Shaping a minibinder to a phage ABA sandwich domain

A tryptophan sits on a strand of this target, its broad aromatic ring set among tyrosines, methionines and many acidic side chains. The target is a phage ABA sandwich domain-containing protein from Bacteroidota, and the sequence here may be just one domain of it. Every structure and binding effect below comes from computation, and none is a laboratory measurement.

Target sequence: MTKEERLKLSREPIIWTGDLLDDCTAEWAGLMLRAEWMDEEYWWWAVYDMVNNEETVDSSNEYESIFIGAAAARAKAESVAGAYLAKILTT

Starting binder: GVSLKNLSTVKKLNKIRAGVEALRAFMKERLRAGREVVDRHGKSEEVREEIREVVKRELRAFYLENLGEASEEDVERFADFILHILGL

In silico complex, binder last:
């Protein structure tokens, strides 16, 4: 997938599929975003670059306050994905 | 404080998706098991120390299996992180 193809796909909305109450994913511009319920109100999130050998862009594993609510986990993953994609498309 | 940002073992696991997923699965199981103990026995120093020792032992095994090494400093800090999430 080329940078031009990723730019075109990045204009599409991020669509989450799976179980929004337990474990869900989004494929967006060559990235995979994931949010998963861990325990109680705690949700885990991650972003992977599937074009770059499934490299981990970021995840809640890296943070002191790593588990947040369901909508917040998806929002965090989307923010990370957008920032990462903007960075790689301008370098 | 309890911070995962400087854990070298976490950074090594996070190089690829498989490592992140393995750590996620480990965390989910330790939280599930710890929550069950807390629900059954309540919160106490005895429950805290029991869970702490189990998490440390399992985490050492997890790091050795996945990385070939285990840092006691990282094991201690990660165990404290699990206890924090459980409210212990």
């Amino acid at each position: 997938m080329t940078k031009e193809e990723r730019l075109k796909l990045s204009r599409e909305p991020i669509i989450w599929t799976g179980d929004l109450l337990d474990d869900c994913t989004a494929e967006w511009a060559g990235l995979m975003l994931r949010a998963e319920w861990m325990d109680e109100e705690y949700w885990w999130w991650a972003v992977y670059d599937m074009v770059n050998n499934e490299e981990t862009v970021d995840s809640s594993n890296e943070y002191e306050s790593i588990f947040i609510g369901a909508a917040a986990a998806r929002a965090k993953a989307e923010s990370v994905a957008g920032a990462y994609l903007a960075k790689i498309l301008t370098t | 404080g309890v911070s995962l940002k400087n854990l070298s073992t976490v950074k090594k696991l996070n190089k690829i998706r498989a490592g992140v997923e393995a750590l996620r699965a480990f965390m989910k199981e330790r939280l599930r098991a710890g929550r069950e103990v807390v629900d059954r026995h309540g919160k106490s120093e005895e429950v805290r120390e029991e869970i702490r020792e189990v998490v440390k032992r399992e985490l050492r095994a997890f790091y050795l299996e996945n990385l070939g090494e285990a840092s006691e400093e990282d094991v201690e800090r990660f165990a404290d992180f699990i206890l924090h999430i459980l409210g212990l």

The binder is a helical protein of 88 residues. Its second helix lies across the target's strands, with the first and fourth helices touching down nearby. Each design is made from the best one so far, called the parent sequence, and compared with it.

What happens when the binder's glutamate 36, in the second helix, is mutated to glutamine?

Prediction: Computed binding goes up, and this design becomes the parent sequence. Neither side chain makes steady contact with the target. Elsewhere, binder Ser3 settles against target Glu64, binder Lys15 forms a backbone hydrogen bond with target Thr56, and binder Glu21 rests on target Tyr48, while binder Val10 leaves target Asn61. Shedding a negative charge may help against so acidic a partner, but no direct contact explains the gain.

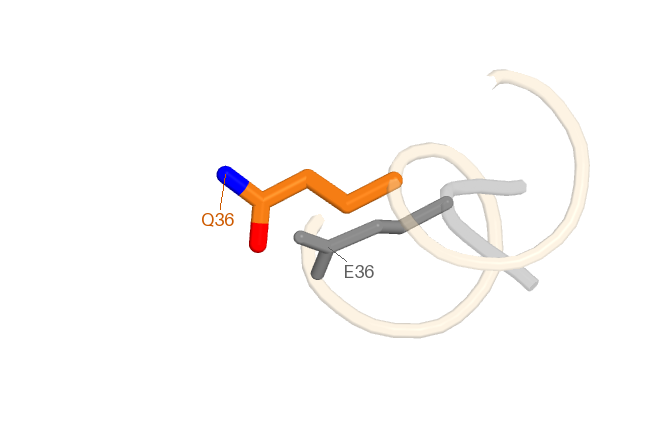
Binder glutamate 36 to glutamine, with the old side chain gray and the new one orange; target residues, blue in these close-ups, are too distant to appear here. Here and below, any dashes link polar atoms that lie close in one sampled model; a bond that most other predictions lack is treated as absent in the text.

How does the binder respond to changing valine 20, early in the second helix, to isoleucine?

Prediction: Predicted binding is reduced, so the parent sequence stays. Ile20 keeps valine's contacts with target Trp44, Tyr48 and Thr56 and also reaches target Ser59. However, binder Lys15 and Ile16 lose their backbone hydrogen bonds to target Thr56, and binder Arg17 loses its own to target Glu54. The extra bulk probably nudges this stretch of backbone away from the target's strand.

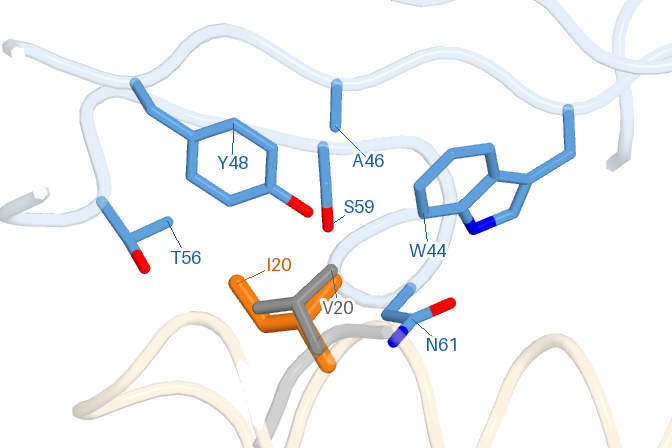
Binder valine 20 to isoleucine, with target Trp44, Tyr48, Thr56 and Ser59.

What about the binder's arginine 24 to serine, a turn further along the helix?

Prediction: Computed binding falls sharply, and no reliable bound structure emerges. In the parent, Arg24 forms a salt bridge with target Glu36 and lies against target Arg34, Met38 and Trp44. Serine is too short to replace either the charge pairing or the packing, which seem to outweigh any repulsion from target Arg34.

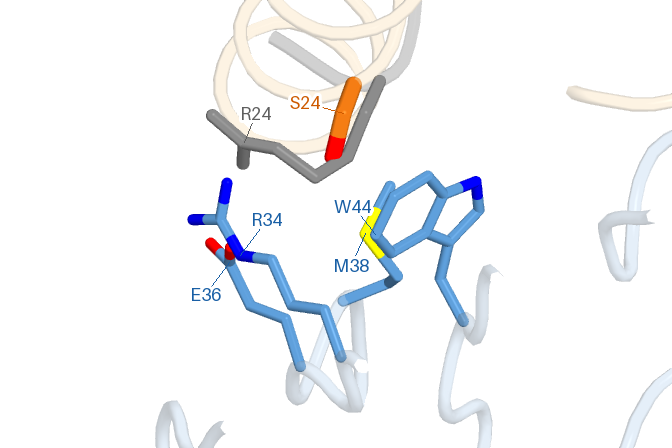
Binder arginine 24 to serine, overlaid on the parent's pose, with target Arg34, Glu36, Met38 and Trp44.

On the same helical face, what is the effect of the binder's lysine 28 to methionine?

Prediction: The predicted effect is strongly negative, leaving the binder's placement uncertain. Lys28 pairs with target Asp22 and Glu36, hydrogen bonds to the backbone of target Trp37, and leans on target Met38. Methionine can mimic lysine's greasy stem but lacks its charged tip, so those polar interactions are the likely loss.

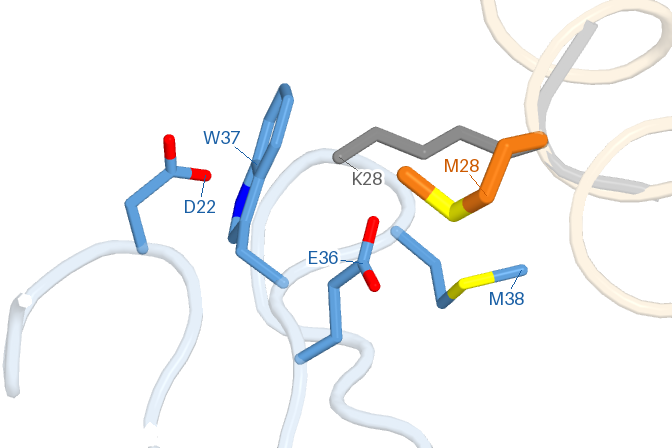
Binder lysine 28 to methionine, overlaid on the parent's pose, with target Asp22, Glu36, Trp37 and Met38.

Back at binder position 20, what does valine 20 to threonine do?

Prediction: Predicted binding is improved, and the mutation joins the parent sequence. Threonine is about the size of valine, with a hydroxyl in place of a methyl. It gives up target Trp44 but still touches Tyr48 and Thr56, adding a hydrogen bond to Thr56 and a backbone hydrogen bond with target Asn61. Binder Arg77 also gains a salt bridge to target Glu64, while binder Lys28 loses the one to target Asp22. Taken with the isoleucine result, this suggests a tight spot that rewards polarity over bulk.

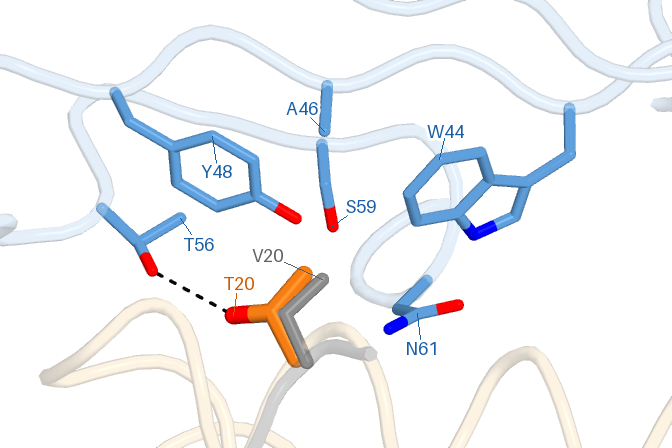
Binder valine 20 to threonine, with target Trp44, Tyr48, Thr56 and Asn61.

In the loop between the binder's first two helices, what follows from isoleucine 16 to serine?

Prediction: Predicted binding is essentially unchanged, and the parent sequence is kept. Both residues hydrogen bond to target Thr56 through the backbone, an interaction that does not require a large side chain.

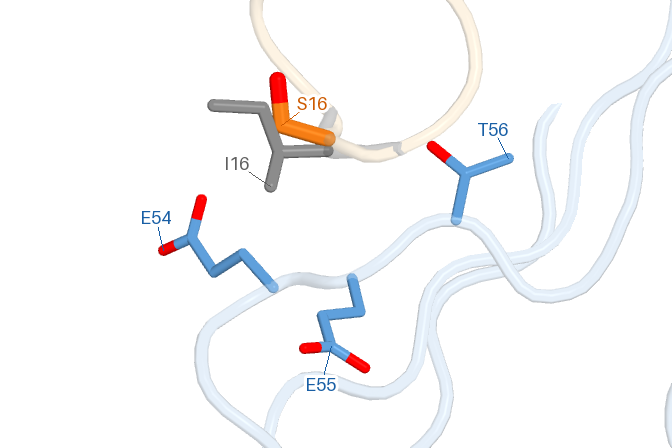
Binder isoleucine 16 to serine, with target Glu54, Glu55 and Thr56.

And the binder's isoleucine 16 to valine?

Prediction: Computed binding holds about level, so this mutation is not adopted. Valine keeps the branched shape with one carbon fewer, and the backbone hydrogen bond to target Thr56 persists.

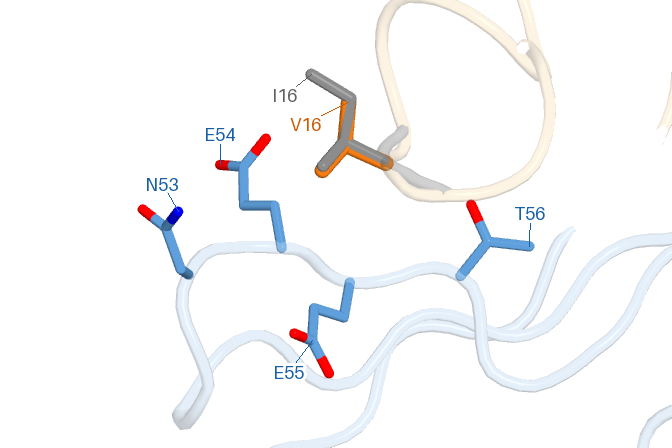
Binder isoleucine 16 to valine, with target Asn53, Glu54, Glu55 and Thr56.

Near the end of the binder's fourth helix, what comes of leucine 86 to alanine?

Prediction: Computed binding drops steeply, with no dependable arrangement of the complex. Leu86 only grazes target Asp39, so its target contacts do not account for the drop. It may instead support the binder's own helix packing, where alanine would leave a gap.

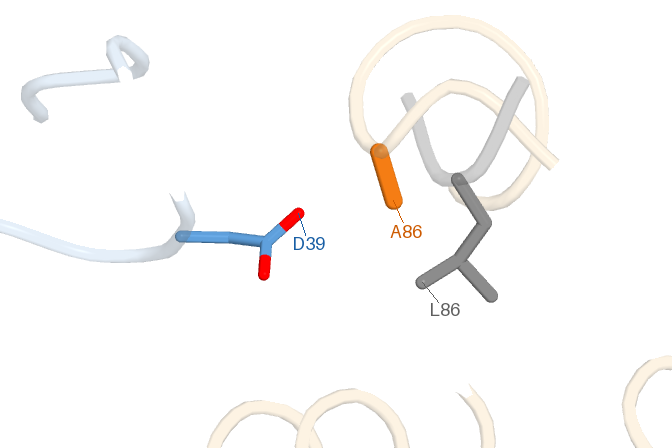
Binder leucine 86 to alanine, overlaid on the parent's pose, with target Asp39.

What if a charge in the binder's opening loop is reversed, lysine 5 to aspartate?

Prediction: The predicted effect is neutral, and the parent sequence stands. Neither residue has a lasting contact with the target, which may be why the reversal is tolerated despite the nearby target Glu62 and Glu64.

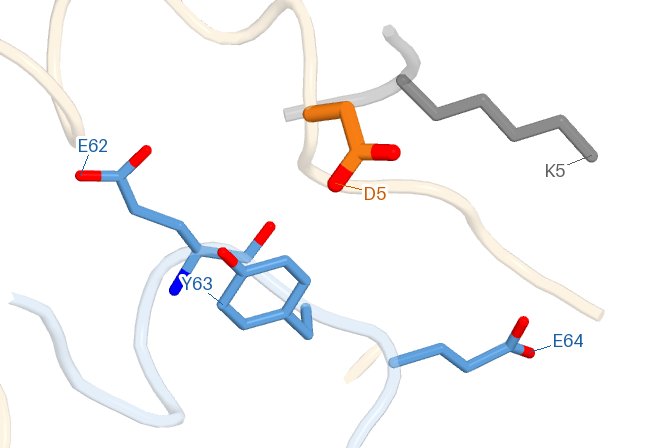
Binder lysine 5 to aspartate, with target Glu62, Tyr63 and Glu64.

How does the binder fare with arginine 17 to methionine, methionine 27 to alanine and leucine 86 to tyrosine together?

Prediction: Predicted binding is greatly reduced, and the bound position cannot be trusted. In the parent's second helix, Arg17 stretches over target Met32, Tyr48 and Glu54, and Met27 touches target Met38. The mutations remove a positive charge, shorten a hydrophobic contact and put a polar ring in place of Leu86, which scarcely meets the target. Any of these could be responsible.

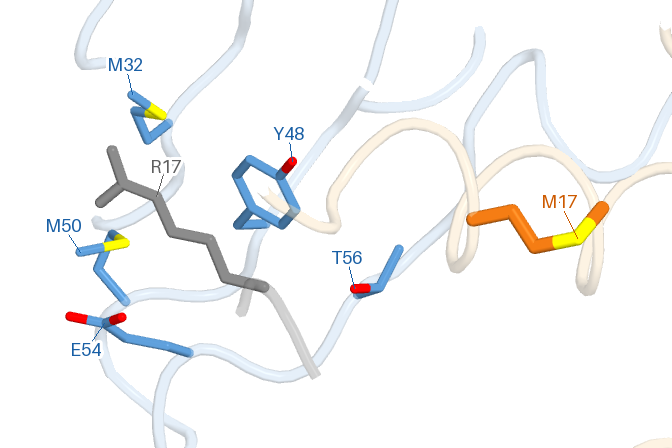
Binder arginine 17 to methionine, overlaid on the parent's pose, with target Met32, Tyr48, Met50 and Glu54.

What results from combining the binder's glycine 1 to methionine, methionine 27 to leucine and arginine 35 to methionine?

Prediction: Computed binding goes far down, without a convincing complex. Gly1 has no regular target partner, Met27 rests on target Met38, and Arg35 forms salt bridges with target Asp39 and Glu40. Losing that charge pairing is a plausible cause, but this design cannot separate it from the other mutations.

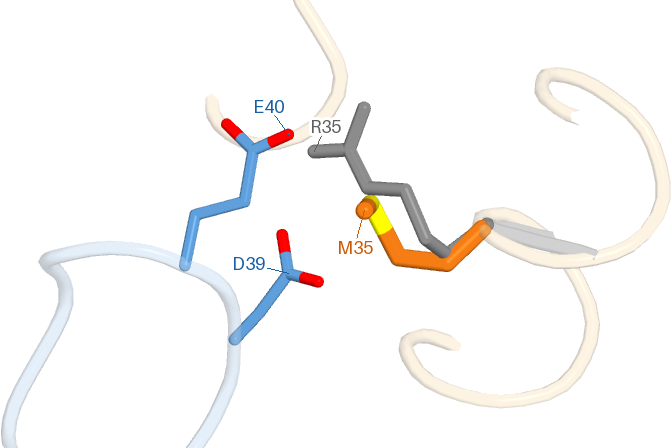
Binder arginine 35 to methionine, overlaid on the parent's pose, with target Asp39 and Glu40.

In the binder's first helix, what does asparagine 14 to lysine bring?

Prediction: The predicted effect is negative, and the parent sequence remains. Asn14 hydrogen bonds to target Asn61 and Glu62, and through its backbone to target Thr56. Lysine trades these for a salt bridge with Glu62, and binder Arg17 also slips off target Met32. An amide can both donate and accept hydrogen bonds, which apparently suits this polar patch better than lysine's charge.

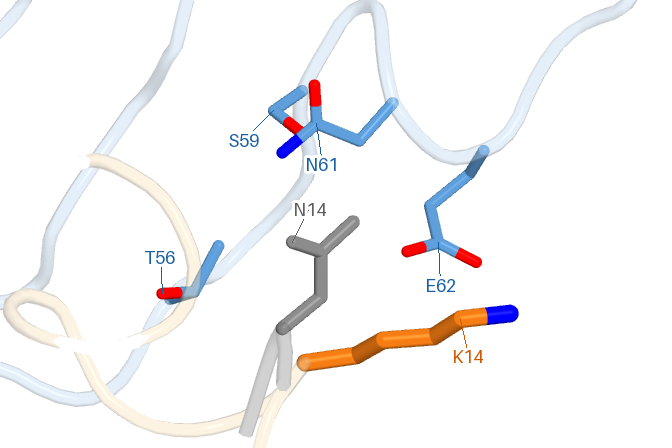
Binder asparagine 14 to lysine, with target Thr56, Ser59, Asn61 and Glu62.

What does the fourth helix of the binder make of leucine 86 to phenylalanine?

Prediction: Predicted binding is much reduced, and the binder finds no well-defined position. The parent's faint contact with target Asp39 again offers little explanation. Since both a smaller and a larger hydrophobic residue do poorly, leucine's particular shape may matter to the binder's fold.

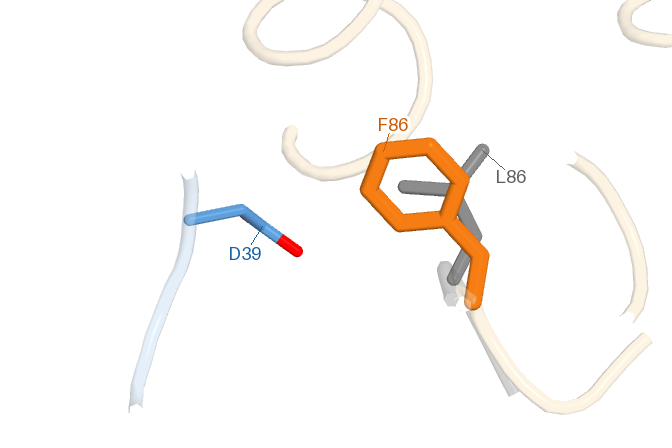
Binder leucine 86 to phenylalanine, overlaid on the parent's pose, with target Asp39.

Returning to the second helix, what happens with the binder's leucine 31 to glutamate?

Prediction: Computed binding suffers a large drop, and the complex is no longer modelled reliably. Leu31 nestles against target Met38, Asp39 and Tyr42. Glutamate would put a carboxylate against the methionine and the aromatic ring, right beside an aspartate, probably costing hydrophobic packing and adding repulsion.

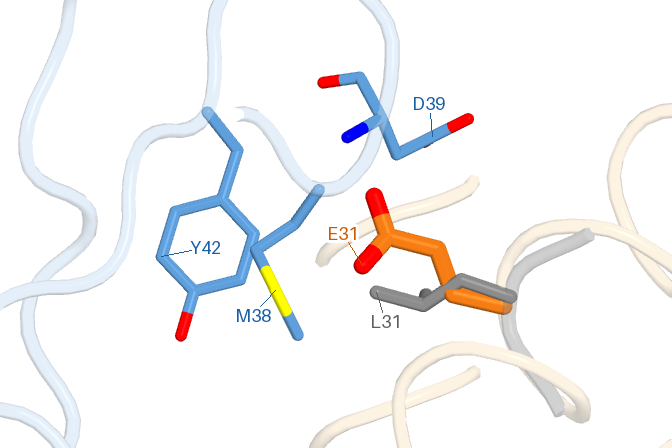
Binder leucine 31 to glutamate, overlaid on the parent's pose, with target Met38, Asp39 and Tyr42.

What about the binder's isoleucine 16 to leucine, in the connecting loop?

Prediction: Computed binding barely moves, so the parent sequence is retained. Leucine adds a contact with target Glu55 and preserves the backbone hydrogen bond to target Thr56. Like serine and valine, it suggests that this position contributes mainly through its backbone.

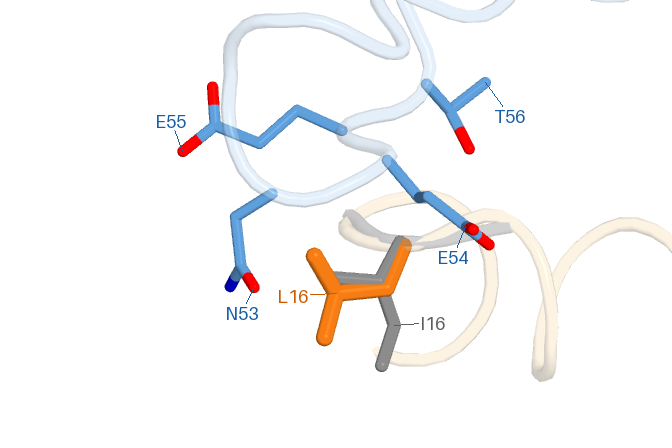
Binder isoleucine 16 to leucine, with target Asn53, Glu54, Glu55 and Thr56.

What is the joint effect of the binder's valine 2 to alanine, glutamate 21 to lysine and leucine 86 to lysine?

Prediction: The predicted effect is heavily negative, and no credible binding arrangement appears. In the parent, Glu21 forms a salt bridge with target Arg34 and a hydrogen bond to target Tyr48, and lysine would turn that attraction into repulsion. Val2 only brushes target Tyr63. Because other replacements of Leu86 cause large drops by themselves, the charge reversal cannot be singled out.

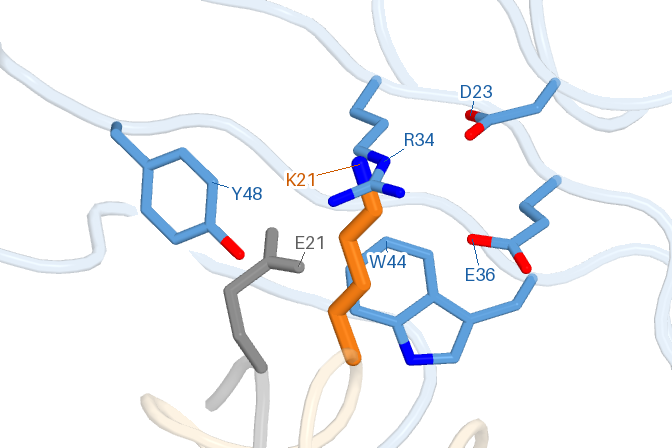
Binder glutamate 21 to lysine, overlaid on the parent's pose, with target Arg34, Glu36, Trp44 and Tyr48.

How does the binder respond to asparagine 14 to glutamine, isoleucine 16 to serine and tyrosine 63 to leucine together?

Prediction: Computed binding goes up, and all three mutations are carried forward. Gln14 retains asparagine's hydrogen bonds with target Thr56, Asn61 and Glu62, and its longer reach adds one to target Ser59. Ser16 keeps the backbone bond to target Thr56, and binder position 63, in the third helix, stays clear of the target with either residue. Binder Leu4 and Lys5 now engage target Asn61, while binder Thr20 loses its bond there. The longer amide is an appealing explanation, since Ser16 alone is neutral, but its effect cannot be separated from that of its companions.

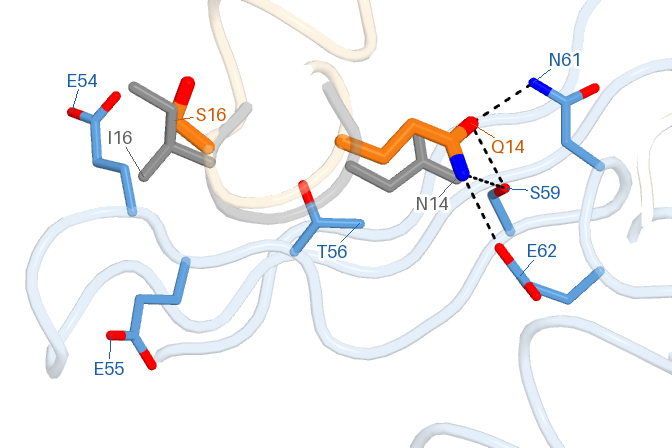
Binder asparagine 14 to glutamine and isoleucine 16 to serine, with target Thr56, Ser59, Asn61 and Glu62.

This design is the best overall. It carries Gln14, Ser16, Thr20, Gln36 and Leu63, its modelled interface is confident, and its predicted binding is far better than that of the starting binder.

Final binder: GVSLKNLSTVKKLQKSRAGTEALRAFMKERLRAGRQVVDRHGKSEEVREEIREVVKRELRAFLLENLGEASEEDVERFADFILHILGL

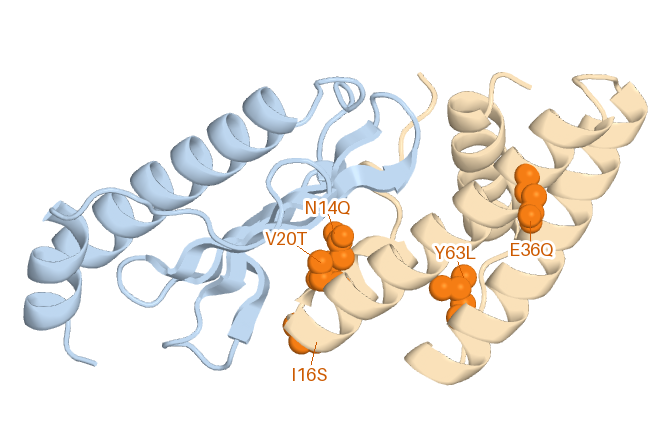
The whole final complex, with the target pale blue, the binder pale orange and the side chains that differ from the start as orange spheres.

The predictions favor a second helix that matches the target's charges while covering its hydrophobic residues. Binder Arg24 and Lys28 supply long, positive side chains around target Glu36, and binder Leu31 supplies a nonpolar one against target Met38 and Tyr42. Binder Arg17, Glu21, Met27 and Arg35 also look worth keeping, though they are changed only in combinations. In the fourth helix, Phe81 and Ile85 cover target Tyr42, Ile66 and Phe67 between them, a role seen in the models but not tested by mutation.

Around target Thr56, the predictions favor hydrogen bonding: a small hydroxyl side chain at binder position 20, an amide at 14, and backbone contacts from 15 to 17, with latitude in the side chain at 16. Away from the interface, neutral glutamine is preferred to glutamate at binder position 36. The changes to avoid in the binder are extra bulk at 20, lysine at 14, loss of the positive side chains at 24 and 28, an acid at 31, and replacement of Leu86, which appears to matter even though it hardly reaches the target.